# Nanobody variants against a DjlA domain protein

The target is the co-chaperone DjlA N-terminal domain-containing protein from Flavobacteriaceae.

Target sequence: MKTKKLNIKFYQNIAKVFYAVAKSDNSINMHEIKALKQVVKDKWLMIDETFDMFGTDTAYQIEVVFDWLYSKNATTEDCFTDFLEYYNNYSYFFTREIKQLIIETSYRIAEAFKGKNKAELLILEKLEHELTRLVS

Starting nanobody (VHH): EVQLVESGGGLVKPGGSLRLSCAASGFDLRYVAMAWFRQAPGKEREFVSKIESFGKTYYADSVKGRFTISRDNAKNSLYLQMNSLRAEDTAVYYCARLDLGSSGDYDIWGQGTLVTVSS

All structures and binding outcomes here are computed predictions, and none has been tested by experiment.

## S53F

With S53F, in CDR2 (numbering runs sequentially along each chain), the nanobody is predicted to bind less readily than the starting design, our first reference. A small hydroxyl side chain becomes a bulky ring, but neither design settles convincingly on the target, so contacts cannot explain the drop. S53 stays.

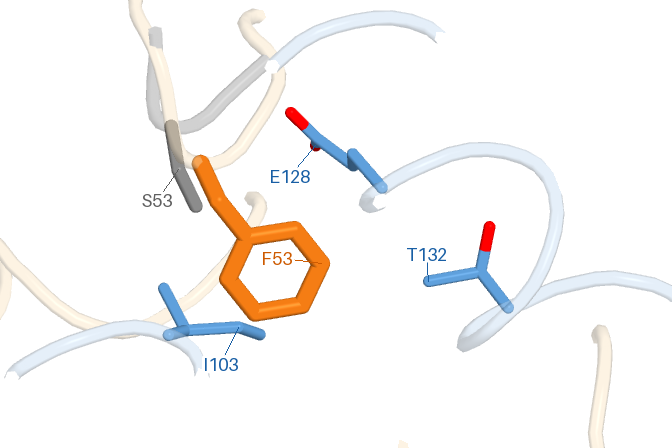
S53F, with the old side chain in gray, the new one in orange and target residues I103, E128 and T132 in blue. These views use one predicted model apiece and draw its polar contacts as dashes; the text goes by what most predictions agree on, which may be fewer bonds.

## A33K

Taken on its own, A33K appears to disfavor binding in the model. It replaces a CDR1 methyl group with a long, positively charged side chain. The binder's placement is uncertain before and after, which leaves the cause open, and we keep A33.

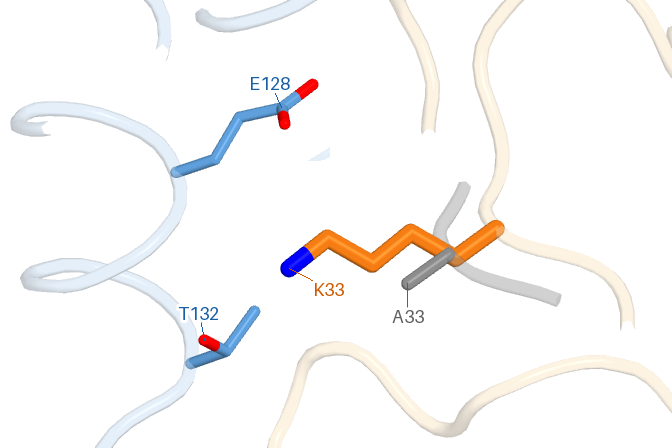
A33K, shown with target residues E128 and T132.

## G104R

G104R is predicted to leave binding about the same. Glycine to arginine is a big chemical change for CDR3, yet the nanobody still has no well-defined position on the target. The starting design remains the reference.

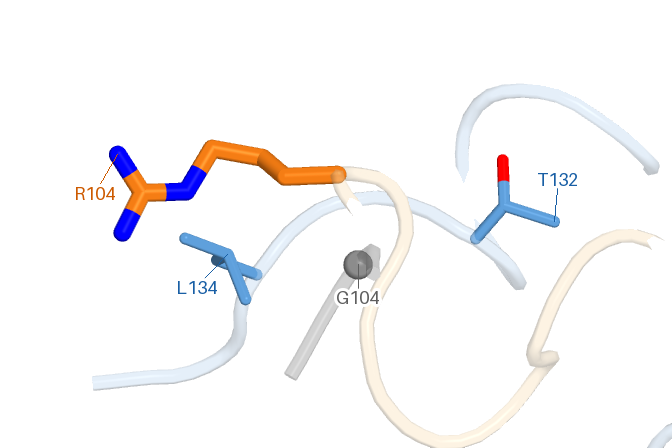
G104R, shown with target residues T132 and L134.

## V32Y

With V32Y, the nanobody is expected to bind more readily. It now adopts a credible binding mode, with the new CDR1 tyrosine lying against Q100 on a target helix. The larger ring probably reaches a surface that valine is too short to cover. This design becomes the reference.

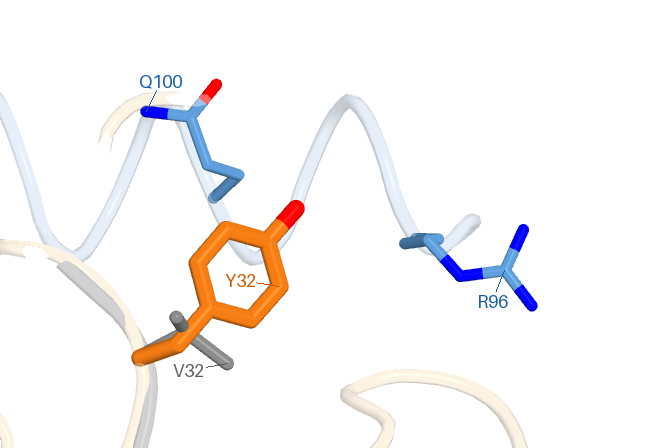
V32Y, shown with target residues R96 and Q100.

## F54Y

By itself, F54Y strongly disfavors predicted binding. In the reference, F54 of CDR2 rests on target I103, Y107, L124 and E128, a largely hydrophobic helical patch. Tyrosine adds only a hydroxyl, yet the defined binding mode is lost. The patch may have neither room nor a hydrogen-bond partner for that group, and we keep F54.

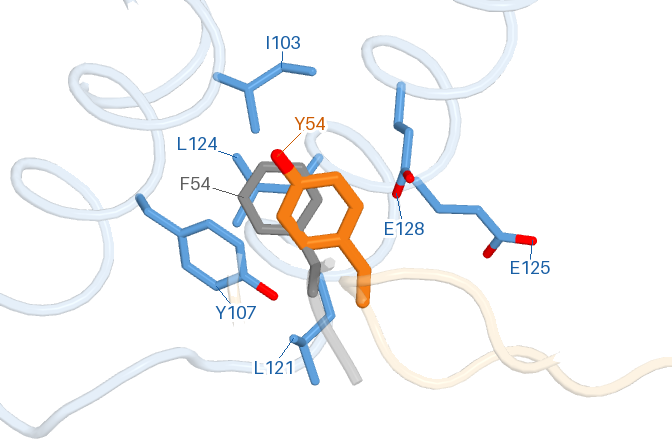
F54Y, shown with target residues I103, Y107, L121, L124, E125 and E128.

## D99E+S103T

D99E+S103T is predicted to weaken binding greatly. Both positions are in CDR3, where D99 forms a salt bridge with target R96 and S103 only grazes target L134. Although both mutations are conservative, the variant cannot be placed reliably. The salt bridge is the likelier sensitive point, but this pair does not separate the two effects. Neither mutation is kept.

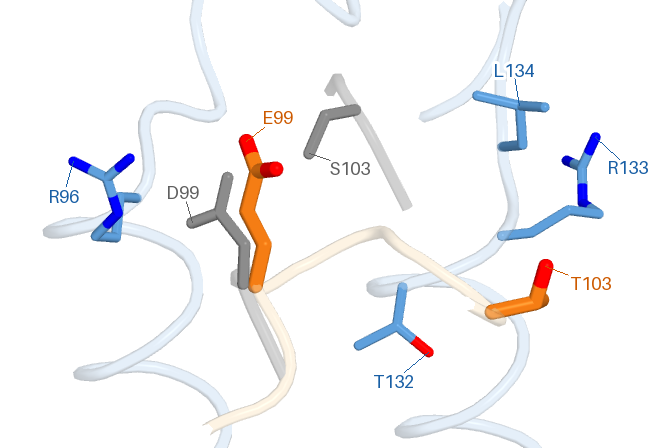
D99E+S103T superimposed on the reference pose, with target residues R96, T132, R133 and L134.

## L98H

Carrying L98H, the nanobody is predicted to bind less readily. L98 in CDR3 leans against target T132, whereas the histidine design has no dependable placement. A more polar ring may be a poor substitute for leucine against the threonine's methyl group. The reference is unchanged.

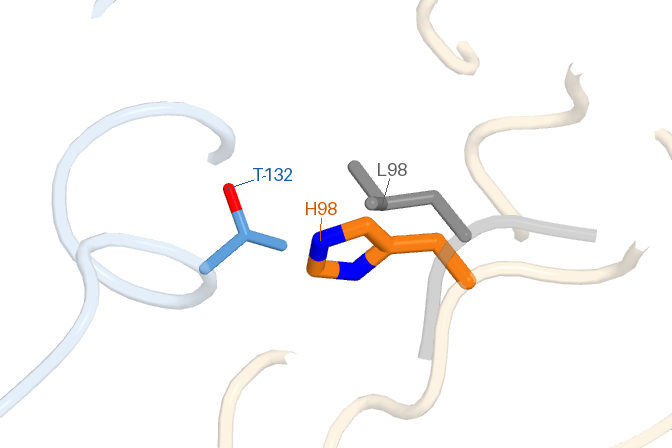
L98H, shown with target residue T132.

## R30M

On its own, R30M appears to disfavor binding strongly in the model. R30 of CDR1 lies against target Y107, and with methionine the complex becomes ill-defined. Methionine keeps much of the length but lacks the flat, charged guanidinium group, which may be what suits the aromatic ring. R30 stays.

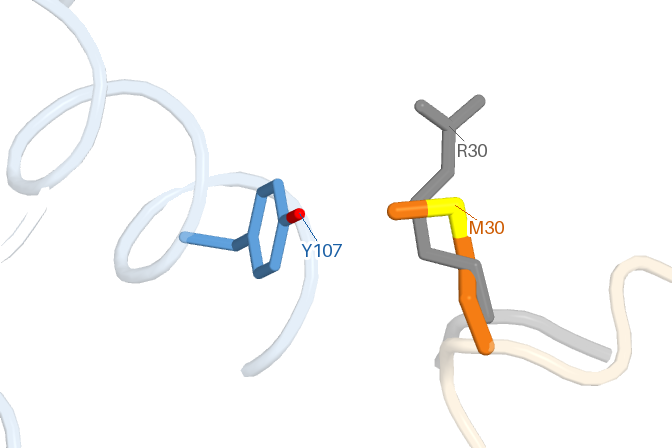
R30M, shown with target residue Y107.

## D99Y

The calculation has D99Y weakening binding sharply. Tyrosine removes the carboxylate that pairs with target R96, and no convincing arrangement remains. Lost charge and added bulk could both contribute, and the mutation is dropped.

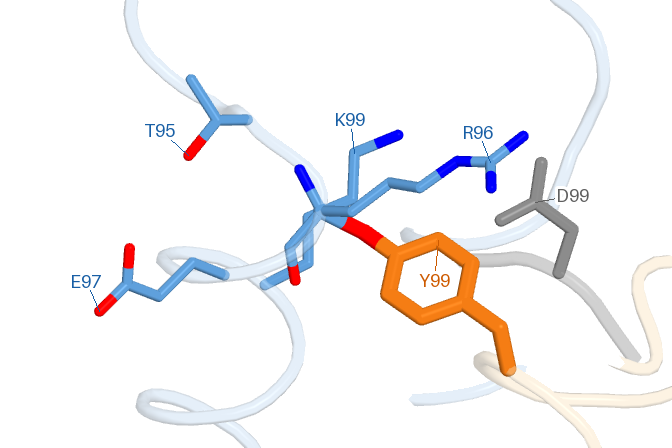
D99Y, shown with target residues T95, R96, E97 and K99.

## Y31P

With Y31P, the nanobody is expected to bind far less readily. Y31 of CDR1 spreads across target Q100, I103, E104 and Y107, along one face of a helix, while the proline design finds no settled position. Proline gives up that broad aromatic surface and may also distort the loop backbone. We keep Y31.

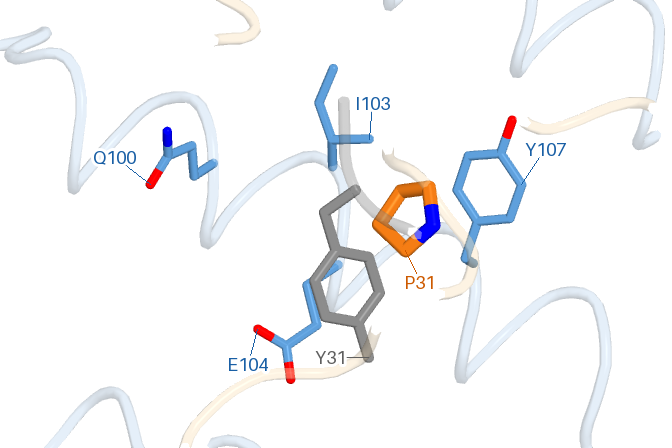
Y31P, shown with target residues Q100, I103, E104 and Y107.

## D99E

Taken alone, D99E strongly disfavors modelled binding. The charge is preserved, but the binding mode that holds the salt bridge to target R96 is no longer defined. This suggests that aspartate's shorter reach matters. D99E is also enough to account for the earlier D99E+S103T result, although S103T by itself remains untested. D99 stays.

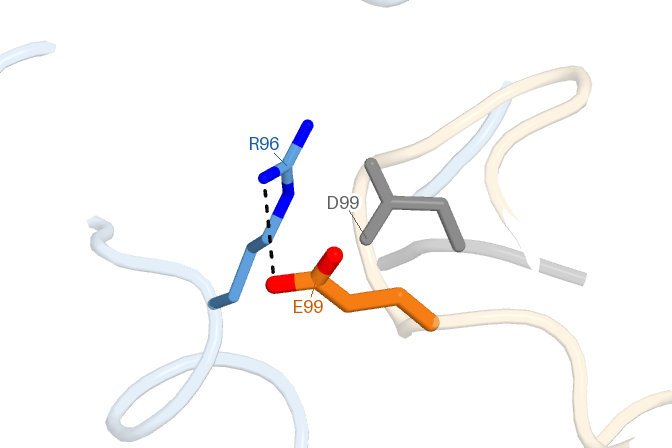
D99E, shown with target residue R96.

## R30Y

R30Y is predicted to weaken binding greatly. A tyrosine could in principle stack with target Y107, which the arginine touches, but the binder's position becomes uncertain instead. Since neither methionine nor tyrosine substitutes, arginine's combination of reach and positive charge probably matters. The reference keeps it.

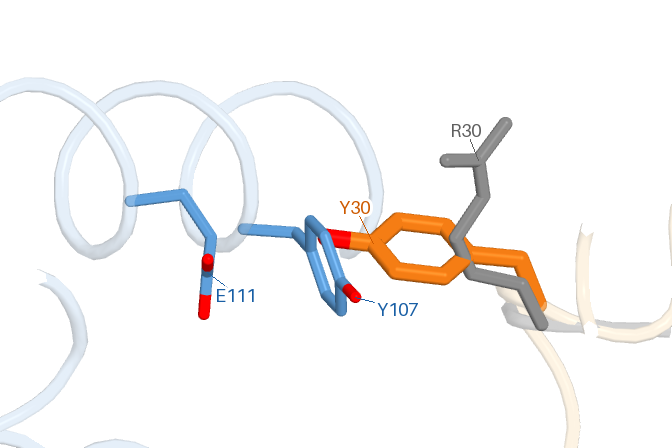
R30Y superimposed on the reference pose, with target residues Y107 and E111.

## Y32M

With Y32M, the nanobody is predicted to bind much less readily. The ring that meets target Q100 is gone, and the complex is poorly defined, as it is with valine here. Hydrophobicity alone seems insufficient, and tyrosine's flat face, its hydroxyl or both may be needed. Y32 stays.

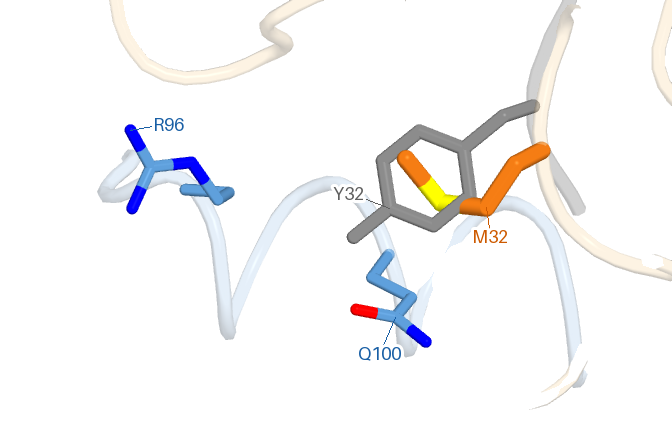
Y32M, shown with target residues R96 and Q100.

## S53A

By itself, S53A appears to favor binding in the model. S53 hydrogen-bonds to target E128 through both its side chain and its backbone. Alanine loses the side-chain bond and keeps the other, while the backbone of neighboring binder residue F54 gains a bond to E128. Removing the hydroxyl plausibly lets the carboxylate nestle against the CDR2 main chain.

The earlier S53F result fits a preference for a small residue, though it comes from a different background. The reference is now V32Y+S53A.

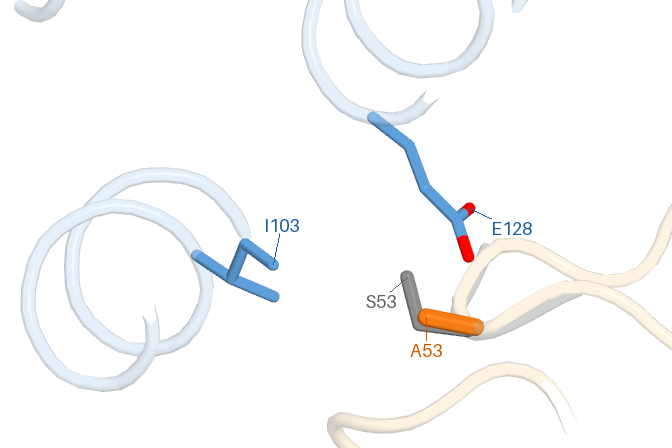
S53A, shown with target residues I103 and E128.

## R97Q+S103L

R97Q+S103L is computed to weaken binding severely. Binder R97 in CDR3 sits near the like-charged target R96, and binder S103 just brushes target L134. Removing a repulsion and adding a hydrophobic partner both look reasonable, yet the variant has no reliable placement. The contacts do not explain this, and neither mutation can be singled out. Both are dropped.

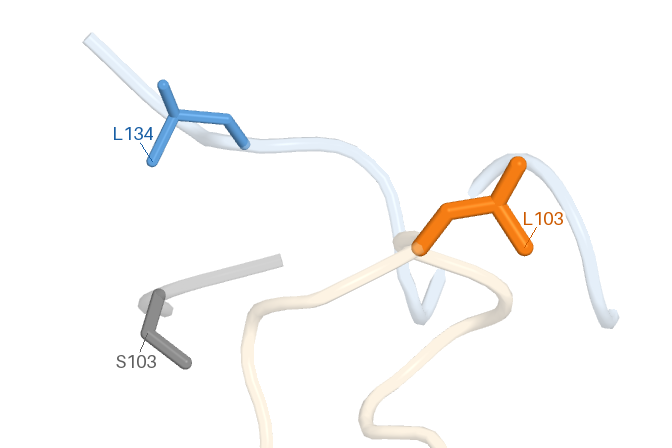
S103L from the double mutant, superimposed on the reference pose, with target residue L134.

## E52Y+S102G

With E52Y+S102G, the nanobody is predicted to bind more readily. In CDR2, E52 presses a negative charge against target E128, and tyrosine keeps the contact without the repulsion. In CDR3, S102 only skims target K99, L134 and V135, whereas G102 makes a main-chain hydrogen bond with the backbone of V135, perhaps because glycine lets the loop turn more freely.

Either mutation could supply the gain, and their shares are unknown. Both join the reference.

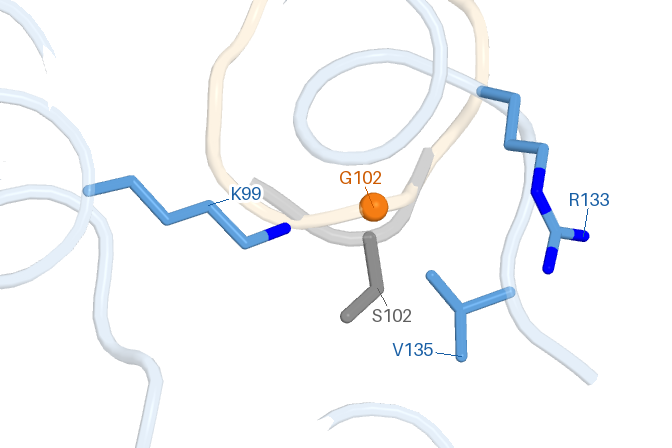
S102G from the double mutant, shown with target residues K99, R133 and V135.

## D99W

Taken on its own, D99W strongly disfavors predicted binding. The binder still docks, with tryptophan lying against target R96 in place of the salt bridge. Binder L100 gives up target R96 and picks up T132, and the backbone of binder Y31 gains a hydrogen bond to target Q100. Meanwhile, binder L98 loses target T132, and G102 loses its bond to target V135.

The bulky ring seems to rearrange CDR3 at a cost the new contacts do not repay. We keep D99.

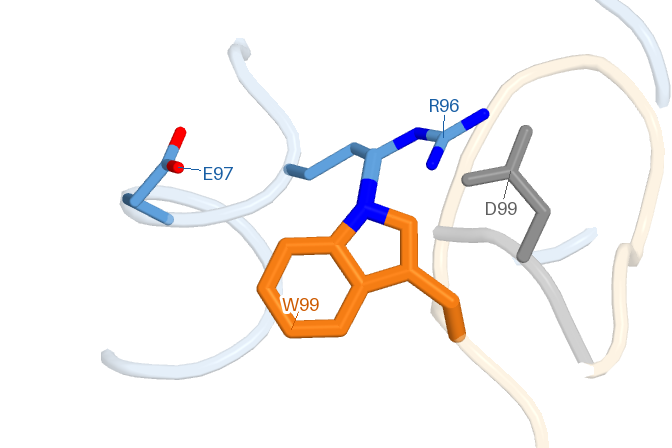
D99W, shown with target residues R96 and E97.

## L98Y

L98Y is predicted to weaken binding greatly. Tyrosine preserves leucine's contact with target T132 and adds a hydrogen bond to its backbone, but the bond between binder G102 and target V135 disappears. Together with L98H, this suggests that a ring fits this part of CDR3 less well than leucine, even when its local contacts look attractive. L98 stays.

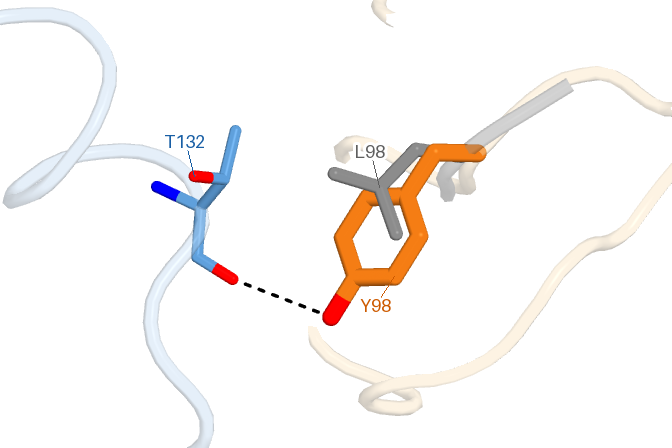
L98Y, shown with target residue T132.

## What the target wants from a binder

The best design overall is V32Y+E52Y+S53A+S102G. Its predicted binding is far better than that of the starting nanobody, although confidence in the modelled interface is only moderate.

Final sequence: EVQLVESGGGLVKPGGSLRLSCAASGFDLRYYAMAWFRQAPGKEREFVSKIYAFGKTYYADSVKGRFTISRDNAKNSLYLQMNSLRAEDTAVYYCARLDLGGSGDYDIWGQGTLVTVSS

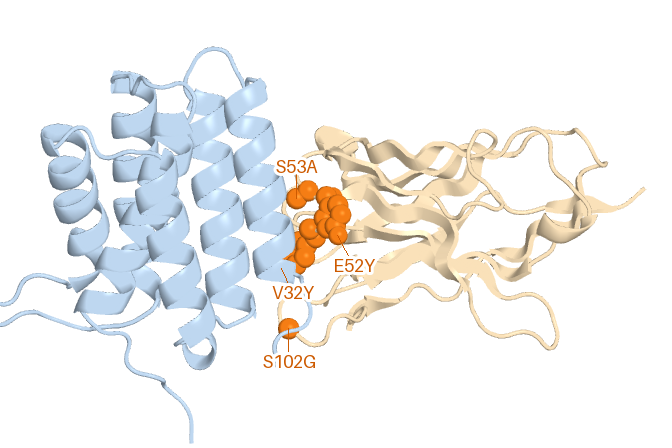
The whole final complex, with the target in pale blue, the binder in pale orange and the side chains that differ from the start as orange spheres.

In CDR1, the predictions favor long or flat side chains along the target helix from Q100 to Y107: arginine at 30 against Y107, tyrosine at 31 across the helix face, and tyrosine at 32 against Q100.

In CDR2, they favor phenylalanine at 54 on the target's hydrophobic I103, Y107 and L124, where it also reaches K116. Target E128 is best served by backbone hydrogen bonds from binder positions 53 and 54, with a small alanine at 53. An uncharged tyrosine at 52 suits this site too, although it is tested only alongside glycine at 102. Binder K56 touches target E125 but is never varied.

In CDR3, they favor leucine at 98 against target T132 and specifically aspartate at 99 opposite target R96, with the backbone of glycine 102 bonded to target V135. Binder L100, also unvaried, covers target R96, K99, Q100 and I103 and hydrogen-bonds to K99 through its backbone.

The predictions argue against a hydroxyl on the ring at binder position 54, rings at 53, 98 or 99, a longer acid at 99, and giving up the arginine or tyrosines at 30 to 32. They also counsel caution with conservative mutations, and with any new contact that comes at the expense of a backbone bond elsewhere in the loop.